# Fitting a nanobody to the helices and strands of YchJ

The surface this nanobody came to cover on YchJ, a UPF0225 protein from Methylophaga frappieri, spanned helices, strands and neighboring loops. It mixed aromatic and aliphatic side chains with polar and charged ones.

Target sequence: MATQLMRARYSAFTLGKIDFLLQTLHPDKRQPDDREHLETICATTTWLGLTILANTQQTDTASVEFVAFYDDSPLGQLHERSQFTYETGLWFYRDGLILPPVSLPRNAVCLCGSGLKFKRCHGR

Starting nanobody: QVQLQESGGGLVQPGGSLRLSCAASGSEVRDFIMGWYRQPPGKQREWVATITLKGRLIYADSVKGRFAISRDNAKNTVYLQMNDLKPEDTAVYYCNALYMNHKSWGQGTQVTVSS

This is the structural model for those sequences.
Amino acid sequence: MATQLMRARYSAFTLGKIDFLLQTLHPDKRQPDDREHLETICATTTWLGLTILANTQQTDTASVEFVAFYDDSPLGQLHERSQFTYETGLWFYRDGLILPPVSLPRNAVCLCGSGLKFKRCHGR
Amino acid sequence: QVQLQESGGGLVQPGGSLRLSCAASGSEVRDFIMGWYRQPPGKQREWVATITLKGRLIYADSVKGRFAISRDNAKNTVYLQMNDLKPEDTAVYYCNALYMNHKSWGQGTQVTVSS
């Protein structure tokens, strides 16, 4: 399932598993500088959570829309609709469309684990 | 998506200075890891400088102390201040934006350092 791959790739970003990220990128989309770029993202970003907002799947393709949150002030968001292909028994990430930030409830508990409401923490 | 346009390149004598600009549209630069790269004549593209999501500045050894990357969120622009330029700095300079699963590149601006 493409959503399982998206969750696994998110975990790989949080854990710095660069080889997994490279292996699950579709070969047609790989570039010589991919390792360096993925290392930079993993080394400089603290991820706070992933929410899958929508997914659609056809026979050999899938679209997964998600928001990944990162630690910044105000709260960082990476909102994307990603495209995946199923080939030779494996799902691959190809690319995606960057989307505008989603609205967050001000009274919800902040994703950072502080125990504060969003409006009093990362939503200031 | 995010579109990047470099400007500010040109011909300069050794020891001179230039400031490159990378104007972004379609998204805000503060949401990306922003970087500068360069491609010298006949060589592969090489990394120059990065500004991280939290604003940390990181430089290649060859440009430390001479180049400064900065970000102006109000103008949605990233800069590269290049001082004490050397002939070896001659290259096409590219900015890029890294977003979790993506990278975007500008079209590049030529910097030529010669007497």

All structures and binding changes here were predicted computationally, not observed in experiments. Numbering runs sequentially along each chain rather than by antibody convention. In each trial, a script mutated the incumbent, the best nanobody so far.

## Trial 1: tryptophan in place of Phe32, asparagine in place of Lys103

These mutations, in the binding loops CDR1 and CDR3 respectively, left predicted affinity about level. Neither the starting nanobody nor this variant could be placed reliably on the target.

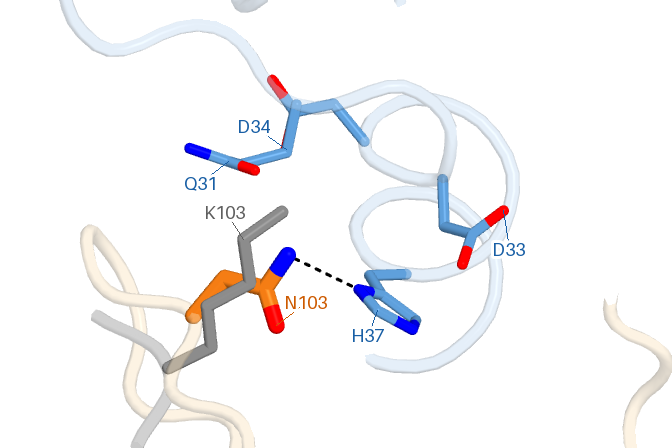
Asparagine (orange) in place of Lys103 (gray), with target Gln31, Asp33, Asp34 and His37 (blue). Dashes in these pictures mark polar contacts in a single prediction; a bond that most other predictions lack is treated as absent in the text.

## Trial 2: aspartate in place of Asn101

Adding a negative charge to CDR3 brought neither a predicted gain nor a loss. The binding geometry remained uncertain.

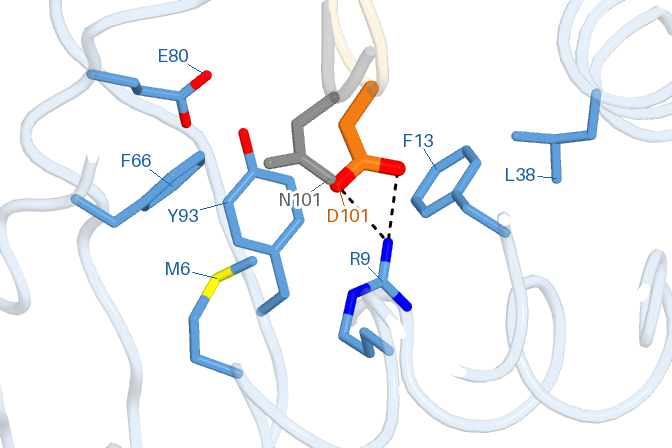
Aspartate in place of Asn101, with target Arg9, Phe13 and Tyr93.

## Trial 3: glutamate in place of Leu53, tryptophan in place of Tyr99

With an acid in CDR2 and a larger ring in CDR3, predicted affinity fell. There were no dependable contacts to implicate either mutation.

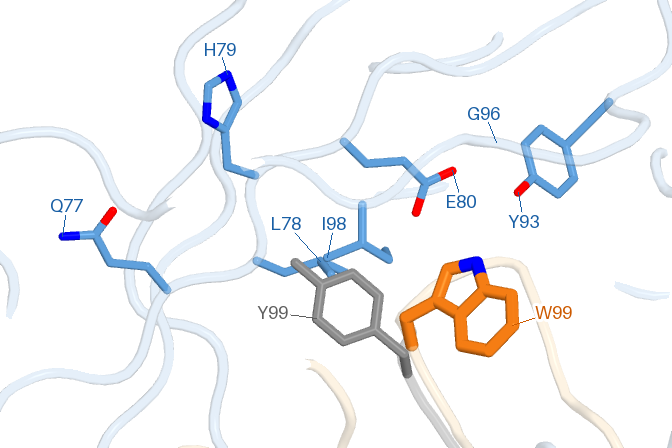
Tryptophan in place of Tyr99, with target Leu78, His79 and Ile98.

## Trial 4: tyrosine in place of both Asn101 and Lys103

The two CDR3 tyrosines produced a predicted loss, which the unsettled structure could not explain.

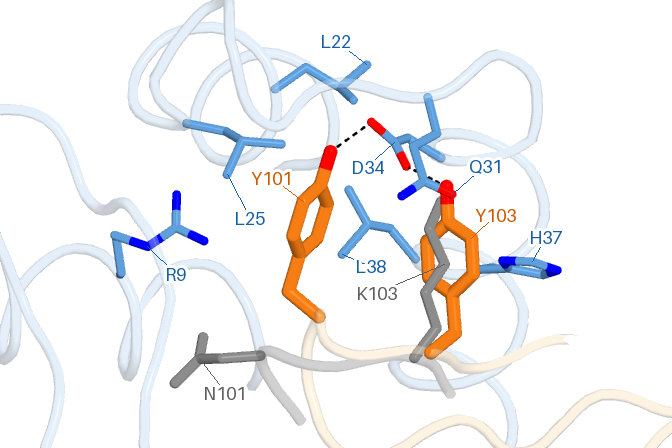
Tyrosines in place of Asn101 and Lys103, with target Arg9, Asp34 and His37.

## Trial 5: lysine in place of Asn101

Predicted affinity fell with a positive charge at this position. Again, the complex was too uncertain to interpret.

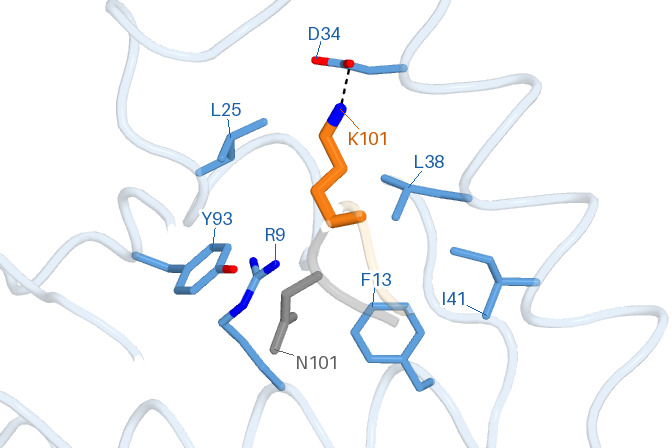
Lysine in place of Asn101, with target Arg9, Phe13 and Asp34.

## Trial 6: arginine in place of Lys103

Exchanging one positive side chain for another left predicted affinity essentially unchanged. The starting nanobody, still without a clear placement, remained the incumbent.

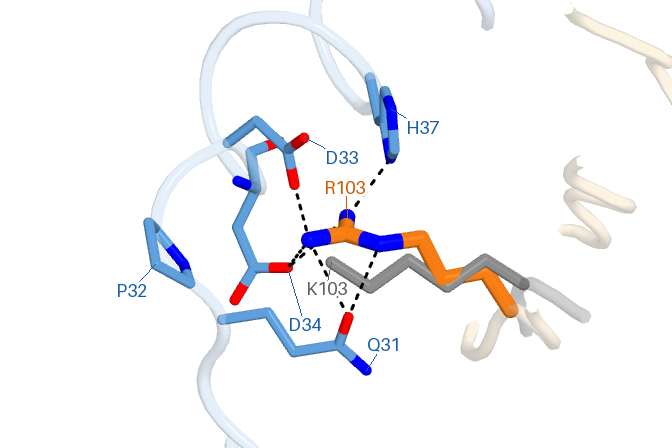
Arginine in place of Lys103, with target Asp33, Asp34 and His37.

## Trial 7: arginine in place of Asp31

This charge reversal in CDR1 gave a predicted gain and was carried forward. The nanobody now had a credible placement, with its Arg31 hydrogen-bonding to the backbone of target Leu99 and resting against target Pro101. Arginine's long reach and hydrogen-bond donors, which aspartate lacks, plausibly suited this loop.

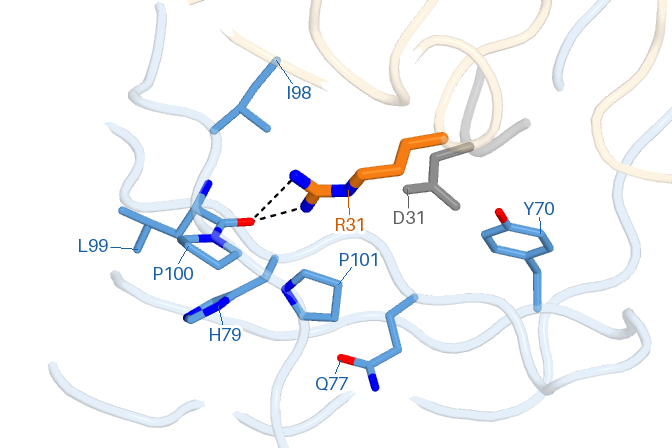
Arginine in place of Asp31, with target Tyr70, Leu99 and Pro101.

## Trial 8: isoleucine in place of Tyr99

Predicted affinity rose sharply with isoleucine, which joined the incumbent. The tyrosine had touched target Leu78 and Ile98 and hydrogen-bonded to the backbone of target His79. Isoleucine kept the Leu78 contact and met target Trp47 and Tyr70.

The predicted gain came despite losing the tyrosine's bond, binder Arg31's bond to target Leu99, and binder Lys103's contact with target His37. A smaller side chain may simply have fitted this patch better than an aromatic ring.

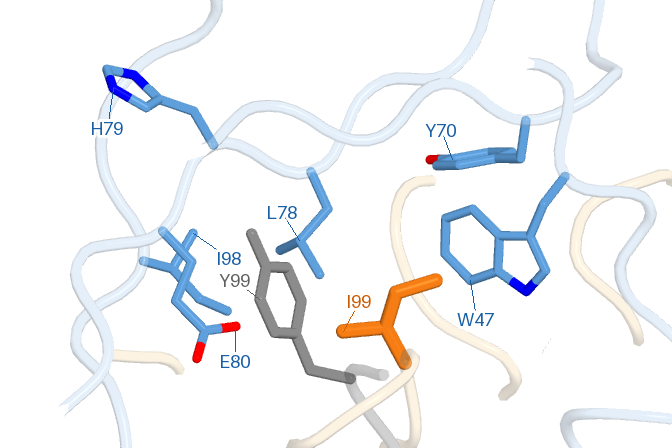
Isoleucine in place of Tyr99, with target Trp47, Tyr70 and Leu78.

## Trial 9: methionine in place of Thr52

Methionine in CDR2 caused a large predicted loss. It kept threonine's contact with target Thr44, and both it and binder Ile33 now reached target Thr40. The added contacts did not explain the result, though the site may have suited a more compact residue.

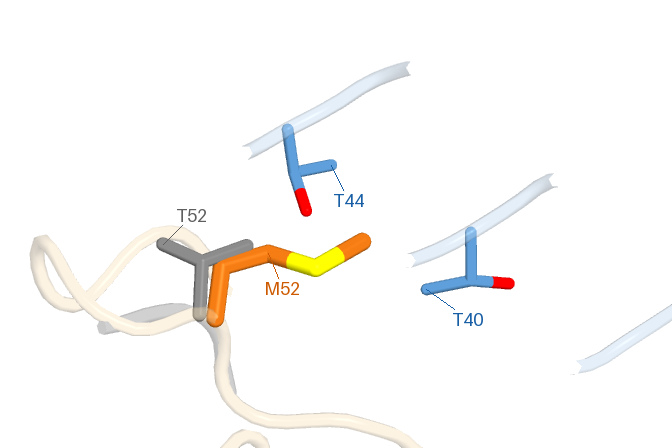
Methionine in place of Thr52, with target Thr40 and Thr44.

## Trial 10: tryptophan in place of Leu53, aspartate in place of Asn101

Predicted affinity rose, and both mutations entered the incumbent. Like the leucine, tryptophan lay against target Thr45 and Tyr70, but it also hydrogen-bonded to Thr45 and reached target Asp72. Aspartate turned asparagine's hydrogen bond with target Arg9 into a salt bridge and touched target Phe13 as well as Tyr93.

Elsewhere, binder Arg31 gained bonds to target Tyr70 and Leu99, while some contacts with target His37 and Ile41 disappeared. Neither mutation could take sole credit, since aspartate's neutral result in trial 2 came in a different background.

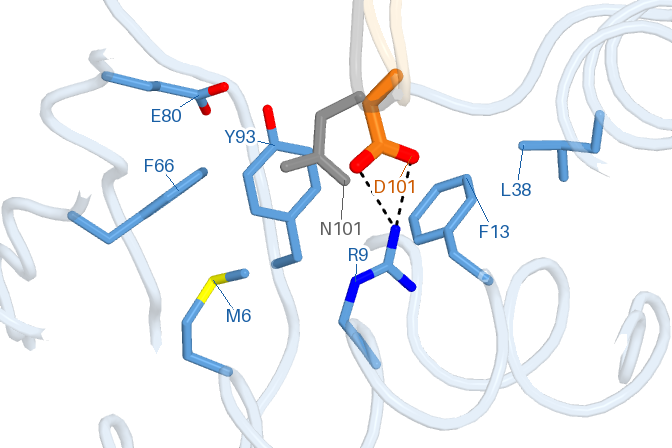
Aspartate in place of Asn101, with target Arg9, Phe13 and Tyr93.

## Trial 11: histidine in place of Arg31, aspartate in place of His102

With this pair, predicted affinity fell steeply. The new histidine only grazed target Tyr70, giving up arginine's hydrogen bonds and its contact with target Pro101. Binder His102 had bonded to target Glu80 and nestled against target Gly96 and Ile98. Aspartate bonded to target Tyr93 instead and put a negative charge beside Glu80. Both shorter reach and charge repulsion may have contributed.

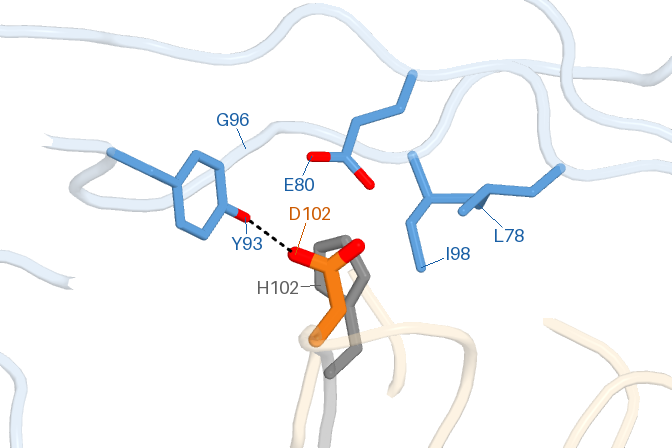
Aspartate in place of His102, with target Glu80, Tyr93 and Ile98.

## Trial 12: asparagine in place of Trp53, phenylalanine in place of Asp101

A large predicted loss followed these two mutations. Of tryptophan's target partners, asparagine retained only Tyr70. Phenylalanine still touched target Arg9, Phe13 and Tyr93 but could not form aspartate's salt bridge. Either change could have outweighed the contacts gained elsewhere.

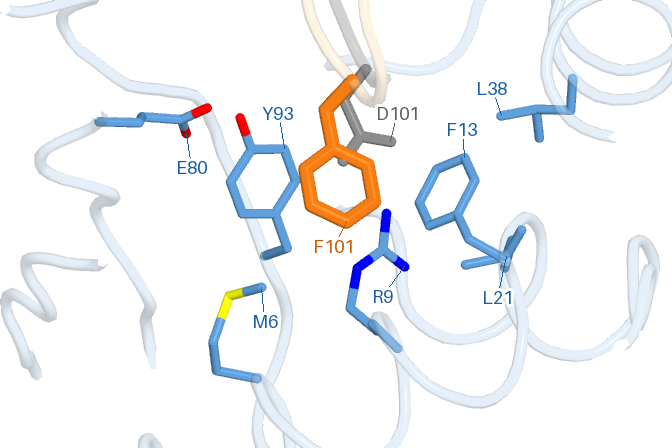
Phenylalanine in place of Asp101, with target Arg9, Phe13 and Tyr93.

## Trial 13: valine in place of Ile33

Predicted affinity held steady with valine, so the incumbent stayed. Both branched side chains touched target Ile41, suggesting that isoleucine's extra carbon was dispensable.

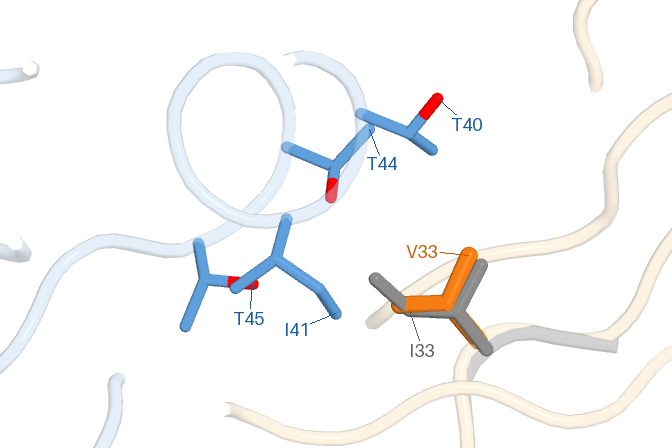
Valine in place of Ile33, with target Thr40, Ile41 and Thr44.

## Trial 14: isoleucine in place of Leu98

Swapping these isomers made no appreciable difference to predicted affinity, and leucine was retained. Isoleucine preserved the contacts with target His37 and Thr40 and added target Ile41, apparently an equivalent fit against the helix.

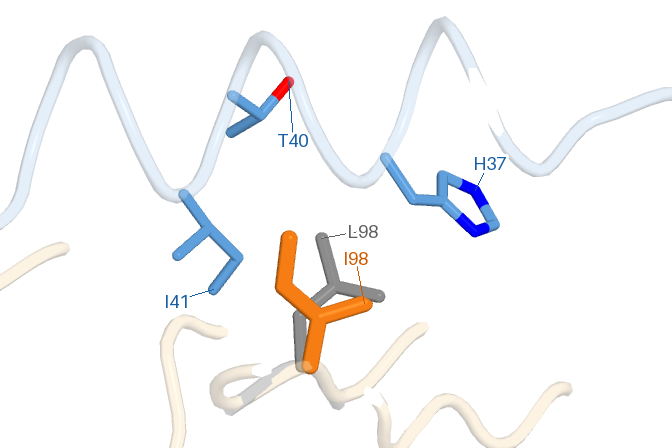
Isoleucine in place of Leu98, with target His37, Thr40 and Ile41.

## Trial 15: asparagine in place of Ile99

Asparagine roughly matched the incumbent's predicted affinity and was not adopted. It traded isoleucine's packing against target Tyr70 and Leu78 for a hydrogen bond to Tyr70. New contacts elsewhere, including binder His102 against target Leu78, may have helped compensate.

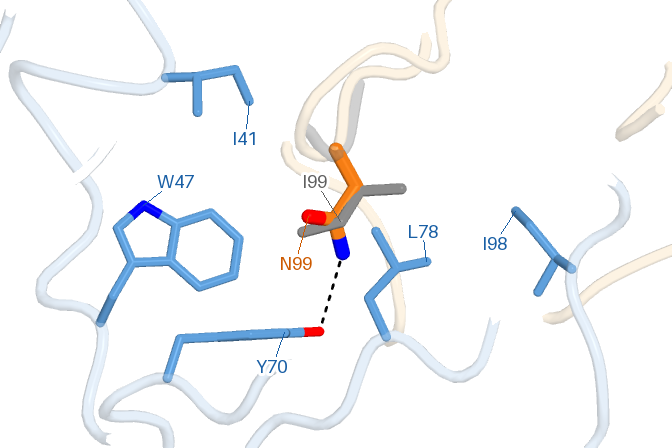
Asparagine in place of Ile99, with target Trp47, Tyr70 and Leu78.

## Trial 16: asparagine in place of Thr52

Predicted affinity fell markedly with asparagine here. It kept threonine's contact with target Thr44 and added a hydrogen bond to that residue's backbone. However, binder Arg31 and Trp53 lost their bonds to target Leu99 and Thr45, and binder Phe32 left target Ile98. As methionine also fared badly, threonine's compact shape may have helped seat the surrounding loops.

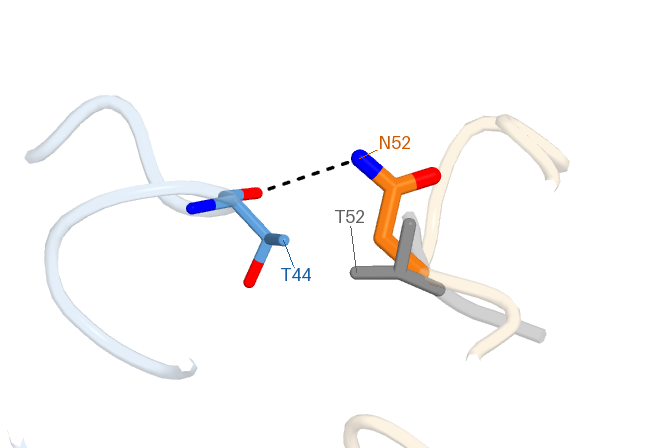
Asparagine in place of Thr52, with target Thr44.

## Trial 17: glutamine in place of Ile99

Glutamine gave no clear predicted gain or loss, leaving the incumbent unchanged. It maintained the packing against target Tyr70 and Leu78 and hydrogen-bonded to Tyr70, while binder Arg31 lost its own bond there. With both amides tolerated, trial 8 probably owed more to removing tyrosine than to isoleucine's hydrophobicity.

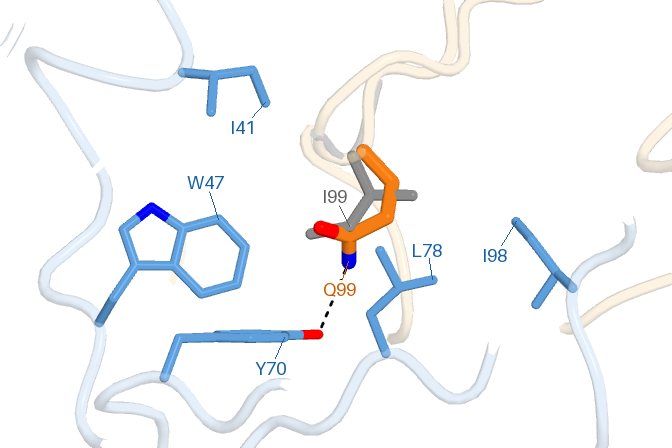
Glutamine in place of Ile99, with target Trp47, Tyr70 and Leu78.

## The final design

The best design carried arginine in place of Asp31, tryptophan in place of Leu53, isoleucine in place of Tyr99 and aspartate in place of Asn101. It had a confidently modelled interface and a large predicted gain over the start.

Final sequence: QVQLQESGGGLVQPGGSLRLSCAASGSEVRRFIMGWYRQPPGKQREWVATITWKGRLIYADSVKGRFAISRDNAKNTVYLQMNDLKPEDTAVYYCNALIMDHKSWGQGTQVTVSS

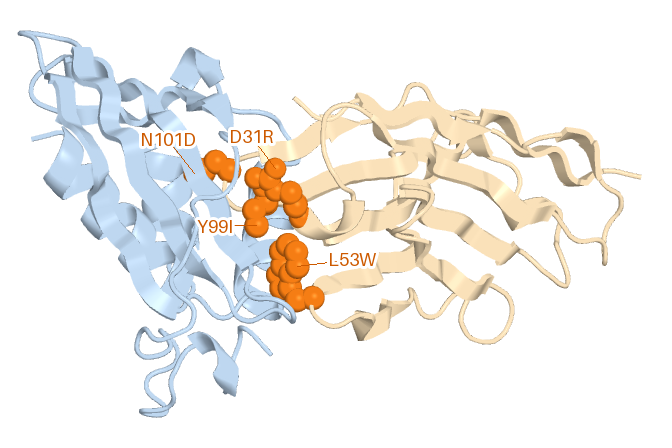
The final complex, with the target pale blue, the binder pale orange and the mutated side chains as orange spheres.

## What YchJ wanted from a binder

In CDR1 and CDR2, the predictions favored a long hydrogen-bond donor at binder position 31, reaching the backbone of target Leu99, and compact threonine at 52. A broad, hydrogen-bonding ring at 53 was favored jointly with an acid at CDR3 position 101, facing target Arg9. CDR3 also did best with a medium-sized, nonaromatic residue at 99, polar or not, and kept histidine at 102 beside target Glu80. Binder positions 33 and 98 accepted similar branched aliphatic residues.

Other preferences rested on the final model alone. Binder Met100 sat among target Phe13, Trp47, Phe66 and Leu78, and binder Phe32 covered target Ile98. Binder Lys54 formed a salt bridge with target Asp71, as did binder Lys103 with target Asp33 and Asp34.

The predictions argued against bulky rings at binder position 99 and longer side chains at 52. Paired mutations also cautioned against shortening 31 or 53, removing the acid at 101, or placing one beside target Glu80. An extra contact alone was no guarantee of a predicted gain.